Designing a nanobody against a RelE/ParE family toxin

The target is a bacterial type II toxin-antitoxin system toxin of the RelE/ParE family.

Target sequence: MQWRVAETRKVEKQLRRLPKNIQLIYRGLCDDIEQGGPTPFGWDSRPLKGYEDHYRITLAKKYRVIIHVVSPSIIVVKVAHRKDVYR

Starting nanobody, numbered sequentially along the chain: QVKLQESGGGLVQPGESLTLSCAVSVRDFSKYILGWYRQAPGKQREMVASITRNGRTYYLDSVKGRFTVSRDNTKNTVKLQMNSLKPEDTAIYYCNAVAVRGGGAVHYWGQGTQVTVSS

Computed backbone of the complex, before any changes:
Amino acid sequence: MQWRVAETRKVEKQLRRLPKNIQLIYRGLCDDIEQGGPTPFGWDSRPLKGYEDHYRITLAKKYRVIIHVVSPSIIVVKVAHRKDVYR
Amino acid sequence: QVKLQESGGGLVQPGESLTLSCAVSVRDFSKYILGWYRQAPGKQREMVASITRNGRTYYLDSVKGRFTVSRDNTKNTVKLQMNSLKPEDTAIYYCNAVAVRGGGAVHYWGQGTQVTVSS
């Protein structure tokens, strides 16, 4: 199955504000999601409590990515520090 | 264990083109994110172009439409095609390889190649 990652305009802005090293890690995550889907091997991906077809993925311990699965697309809906990701 | 060697820099006039090439000595080239950074005198090193393991590209806004990054996984090379060069593109250009795992990123750098665009 070929997965495709898409980002909202809001997420594009969020990414630009993150530390450059986190942006690189995020790009690596997107590659692995396209290969292996919403729970790619080697990443801490968990279902988002209370949301259908949403996952939370950890970047470098302190950052979070929220994705919405609309097969075959995976839509990145938020990227933020863990303190801010649920606001 | 990871060695990067740039080539293709030089002196050109505004509007001309250059192609930079980087040979990357590793066992598993396909697992690296590759890119080009540059540093002009008195400025911080900045990303110019990046290409992921799946071929997705990212560019510095000021070079979009003029520069193209590509990779060849059979030859272990990454290239930067630089068209419509401007004096502000003058810098040392560095090849970069990044190993990414969920816990972080490890960067490897080439020695750099000078690009000078005269006015």

All structures and outcomes described here are computed predictions, unverified by experiment.

Problem: I need a binder at least as good as the parent sequence, the best design so far. Does I33V clear that bar?

Solution: No, it is predicted to fall short. I33, in CDR1, only grazes the target's helical residues L24 and G28, and the mutant has no reliable pose. Valine may be too short to fill this space. I33 stays.

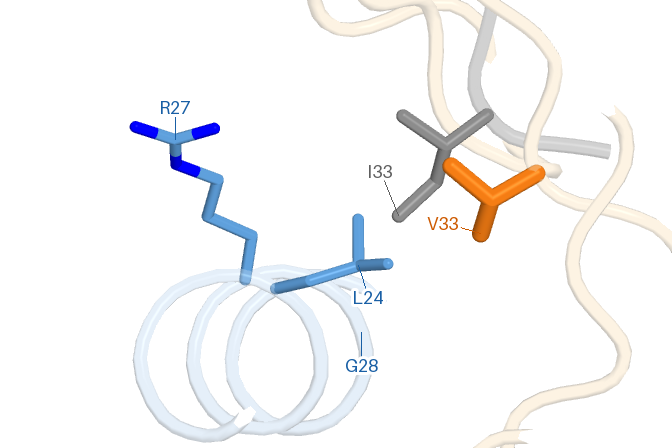
I33V near target L24, R27 and G28, with the old side chain gray, the new one orange and target residues blue. Only one of the repeated predictions is pictured each time, with dashes for its possible hydrogen bonds; the text goes by what most predictions agree on, which may be fewer bonds.

Problem: Could V98L give the binder a tighter hold?

Solution: No, the predicted hold is far looser. V98 in CDR3 rests against target L24, and with leucine the model cannot place the binder confidently. The longer side chain may crowd a snug fit. V98 stays.

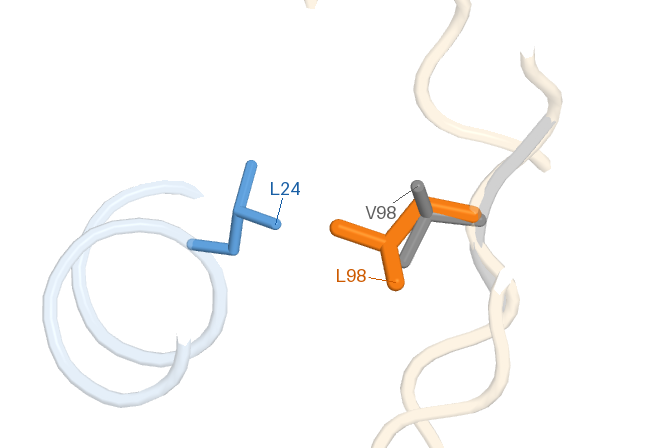
V98L laid onto the parent's pose, beside target L24.

Problem: Does the mutant with G103D and A105V gain or lose affinity?

Solution: It gains predicted affinity and becomes the parent sequence. In CDR3, A105 lay against target I25, whereas V105 meets N21. D103 only brushes I25 and A60, much as glycine brushed A60. Valine's added nonpolar surface may help, but neither edit is tested alone.

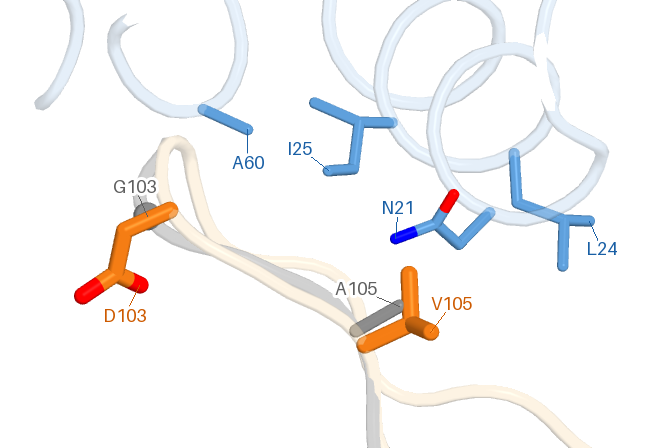
A105V and G103D with target N21, L24, I25 and A60.

Problem: Should R53Y be considered a gain-of-binding edit?

Solution: Yes, it gains binding in the model and is carried forward. R53 in CDR2 formed salt bridges with target D31 and D32. Tyrosine gives these up, but hydrogen-bonds to D32, keeps the hydrogen bonds to D31 and the G28 backbone, and adds packing on G28. Its binder neighbors T52 and N54 also engage D31 more fully. Since glycine leaves the helix surface open, a flat ring may sit well there, and a positive charge appears optional.

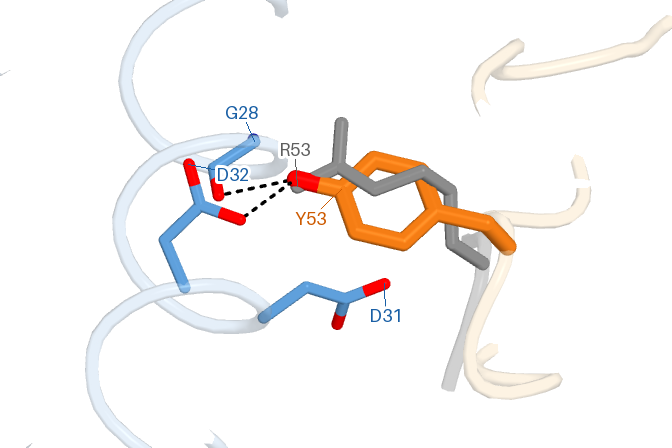
R53Y with target G28, D31 and D32.

Problem: Consider Y58Q. Does it raise, lower or preserve binding?

Solution: It roughly preserves predicted binding. Y58 in CDR2 leans on target R27, while glutamine hydrogen-bonds to it, and binder S50, T52 and R56 pick up contacts with the same arginine. The new contacts seem to offset the lost ring. The parent sequence keeps Y58.

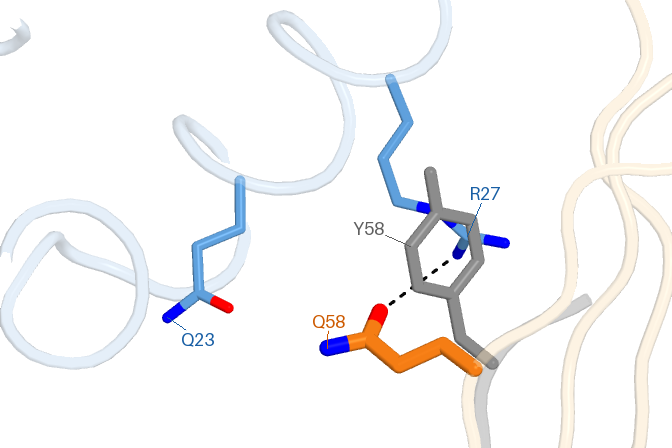
Y58Q with target Q23 and R27.

Problem: Does the mutant with T52S and Y53N hold the target more tightly?

Solution: Seemingly not; its predicted grip loosens greatly. In the parent sequence, T52 packs against and hydrogen-bonds to target D31, while Y53 spans G28, D31 and D32. Shrinking both CDR2 residues may remove too much packing and reach, though no dependable pose emerges to show it. Neither edit is kept.

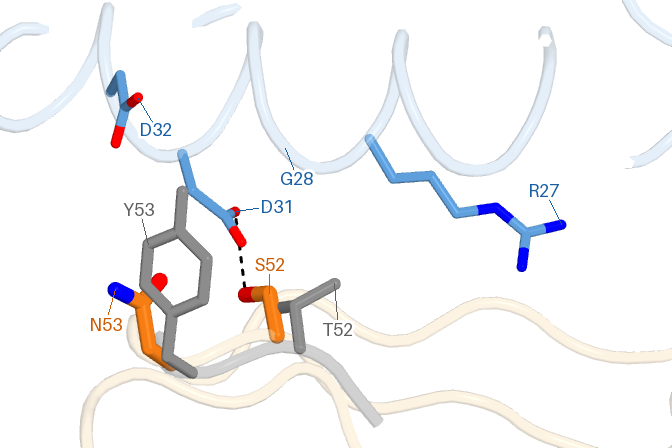
Y53N and T52S with target R27, G28, D31 and D32.

Problem: Is the mutant with S50V, Y58N, G104N and V105I at least as good as the parent sequence?

Solution: No, it is predicted to fall far short and is set aside. In CDR2, Y58 packed on target R27, with S50 just touching it. In CDR3, V105 now lay against both N21 and I25, and G104 skimmed I25. With an uncertain pose and simultaneous edits in both loops, the cause cannot be assigned.

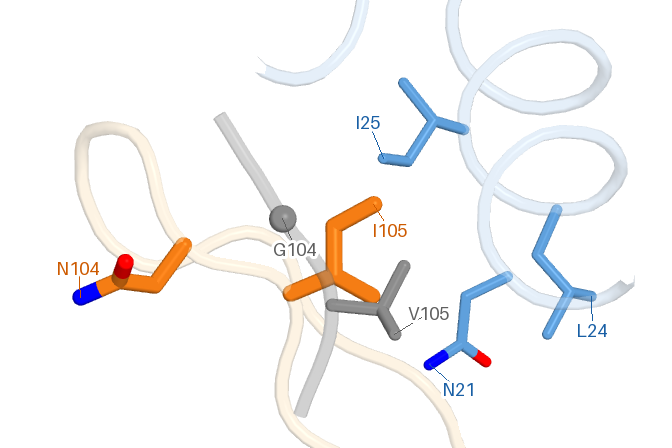
V105I and G104N laid onto the parent's pose, near target N21, L24 and I25.

Problem: Could T52R with G102M tighten the hold?

Solution: No, the modelled hold is much weaker, and both edits are dropped. T52 sat against target D31, and G102 in CDR3 made a backbone-to-backbone hydrogen bond with A60 in a target loop. The mutant finds no convincing pose. Arginine complements aspartate in charge but may not fit here, and methionine could also be responsible.

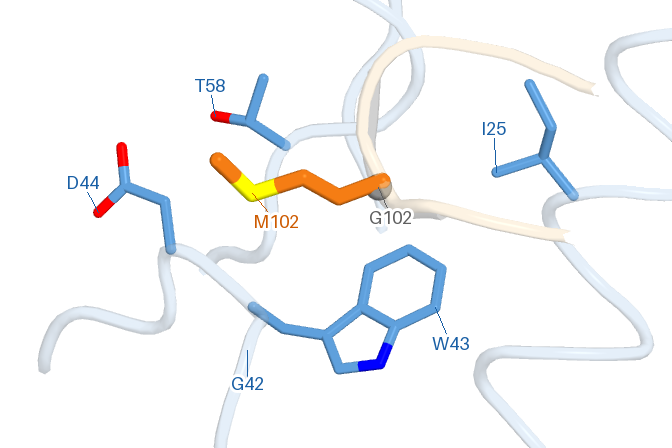
G102M with target I25, G42, W43, D44 and T58.

Problem: Do T52Y, Y53T, V100E and G102M together gain or lose affinity?

Solution: They lose a great deal of predicted affinity, and none is retained. The edits alter the CDR2 residues holding target G28, D31 and D32, the residue bonded to A60, and V100, which lay against I25 and W43. A charged glutamate probably suits that nonpolar patch poorly, but without a trustworthy pose no single edit can be blamed.

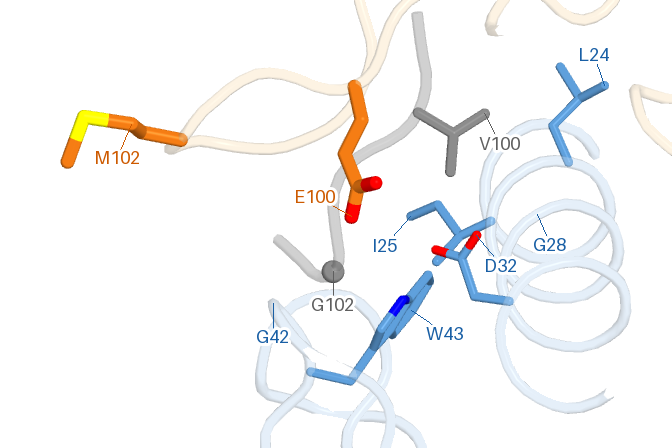
G102M and V100E laid onto the parent's pose, near target L24, I25, G28, D32, G42 and W43.

Problem: Is G102P a gain-of-binding edit?

Solution: Yes, it is predicted to gain binding and joins the parent sequence. Proline keeps the backbone hydrogen bond to target A60 and adds packing against W43, although binder V105 loses touch with I25. Proline's ring is a natural partner for tryptophan and may also stiffen CDR3 in a useful shape.

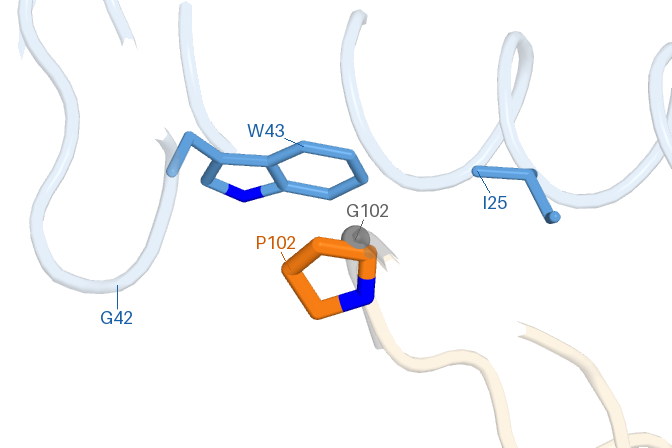
G102P with target I25, G42 and W43.

Problem: Does T52K raise, lower or preserve binding?

Solution: It lowers predicted binding sharply. Threonine's hydrogen bond and packing with target D31 give way to an unresolved pose. This lone edit suggests that a compact fit matters more here than opposite charge, in keeping with the poor mutants containing R52 or Y52. Since the S52 mutant also fared badly, smallness alone may not suffice. T52 stays.

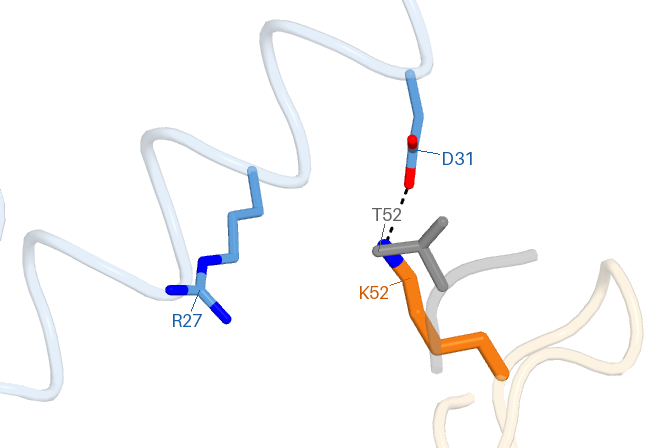
T52K with target R27 and D31.

Problem: Does the I33F mutant hold the target more tightly?

Solution: Seemingly not; the computed grip stays similar. Isoleucine by now packs on target L24, and phenylalanine extends this to R27 and G28. Binder N54 gains packing on Q35 and V105 regains I25, but Y53 loses its backbone hydrogen bond to D31 and V100 leaves I25. The changes appear to cancel, and the parent sequence is unchanged.

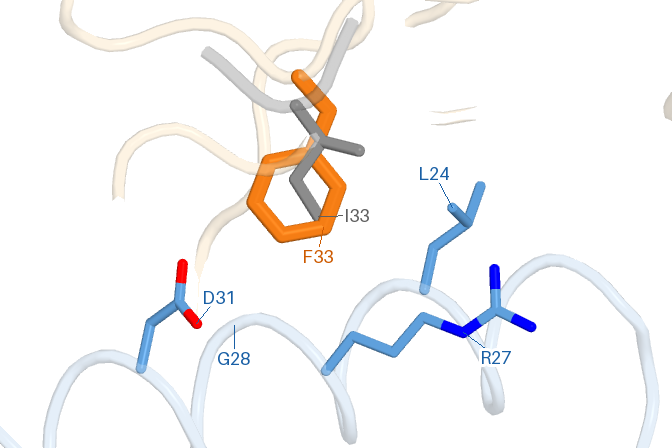
I33F with target L24, R27, G28 and D31.

Problem: I need a binder no worse than the parent sequence. Does R101K qualify?

Solution: Yes, it about matches it in the model, though R101 is retained. This CDR3 arginine hardly reaches target I25 and W43, and lysine only grazes I25. Keeping the charge at such a peripheral position plausibly changes little.

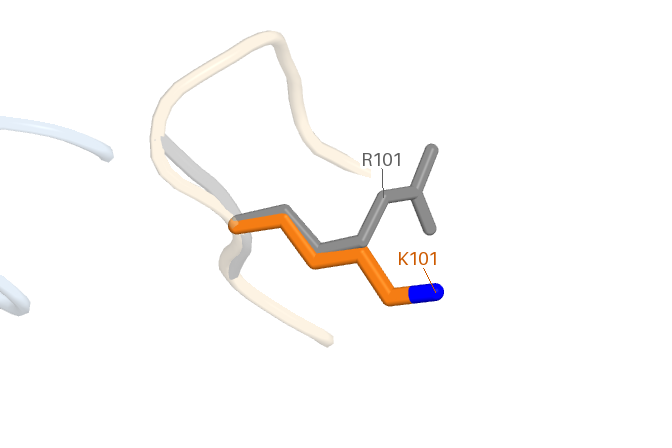
R101K, with no target residue close enough to be drawn.

Problem: Could N54D with P102F give a tighter hold?

Solution: No, the predicted hold is far looser, and the edits are discarded. N54 in CDR2 hydrogen-bonded to target D31 and Q35, while P102 engaged W43 and A60. The mutant binds in a different modelled pose, where D54 has no stable partner and F102 meets target R9, K10 and K13. Aspartate may be repelled by the acidic patch around D31, but the two edits' effects cannot be separated.

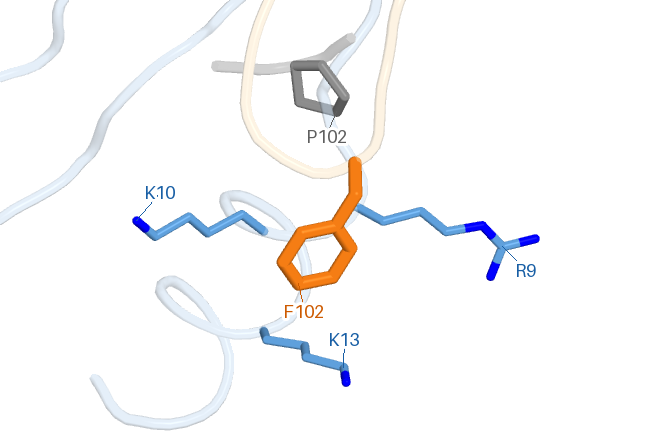
P102F with target R9, K10 and K13, with the old binder laid onto the mutant's pose.

Problem: Does the mutant with I33F, Y53R, R56K and V106T gain or lose affinity?

Solution: It gains predicted affinity and becomes the parent sequence. F33 again covers target L24, R27 and G28. Y53 had retained only its backbone hydrogen bond to D31; arginine adds a hydrogen bond to the G28 backbone and a salt bridge to D32. K56 in CDR2 gives up the salt bridge to E34, and position 106 in CDR3 has no lasting contact either way. Binder N54 gains packing on Q35 and V105 on I25, while V98 leaves L24. I33F alone was neutral and arginine earlier lost to tyrosine, so the gain may depend on the combination.

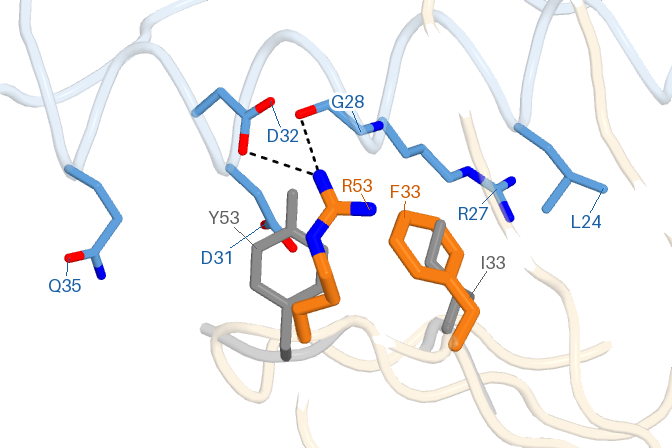
I33F and Y53R with target L24, R27, G28, D31, D32 and Q35.

Problem: Should N54Q be considered a gain-of-binding edit?

Solution: No, its predicted effect is about neutral. Glutamine loses asparagine's hydrogen bond to the target's D31 backbone but keeps the other contacts with D31 and Q35. Either neutral amide seems to serve, and N54 stays.

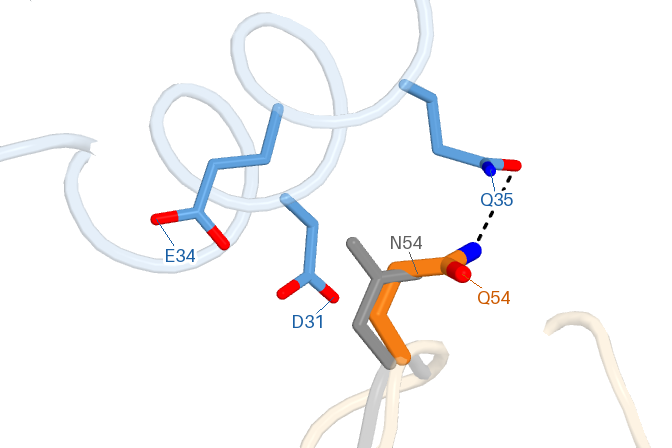
N54Q with target D31, E34 and Q35.

The best design overall carries I33F, R56K, G102P, G103D, A105V and V106T, with position 53 back to arginine. It has a confidently modelled interface and is predicted to bind far better than the start.

Final sequence: QVKLQESGGGLVQPGESLTLSCAVSVRDFSKYFLGWYRQAPGKQREMVASITRNGKTYYLDSVKGRFTVSRDNTKNTVKLQMNSLKPEDTAIYYCNAVAVRPDGVTHYWGQGTQVTVSS

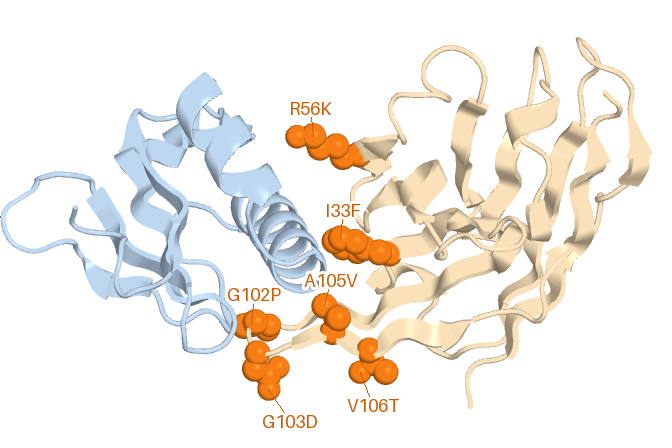
The whole final complex, with the target pale blue, the binder pale orange and side chains that differ from the start as orange spheres.

The predictions favor a binder whose CDR2 grips the target's polar helical surface around D31. That means threonine at 52, arginine or tyrosine at 53 reaching G28 and D32 (the better choice depending on context), and a neutral amide at 54 for D31 and Q35. Tyrosine or glutamine at 58 serves target R27, while the salt bridge to E34 appears dispensable.

For the more nonpolar surface, they favor isoleucine or phenylalanine at 33 against target L24, proline at 102 against W43 with its backbone bonded to A60, and valine at 105 against N21 and I25, with binder H107 hydrogen-bonding to N21. They disfavor valine at 33, leucine at 98 and lysine at 52. Other replacements at 52, acids at 54 or 100, and bulky residues at 102 also look risky, though these appear only alongside other edits.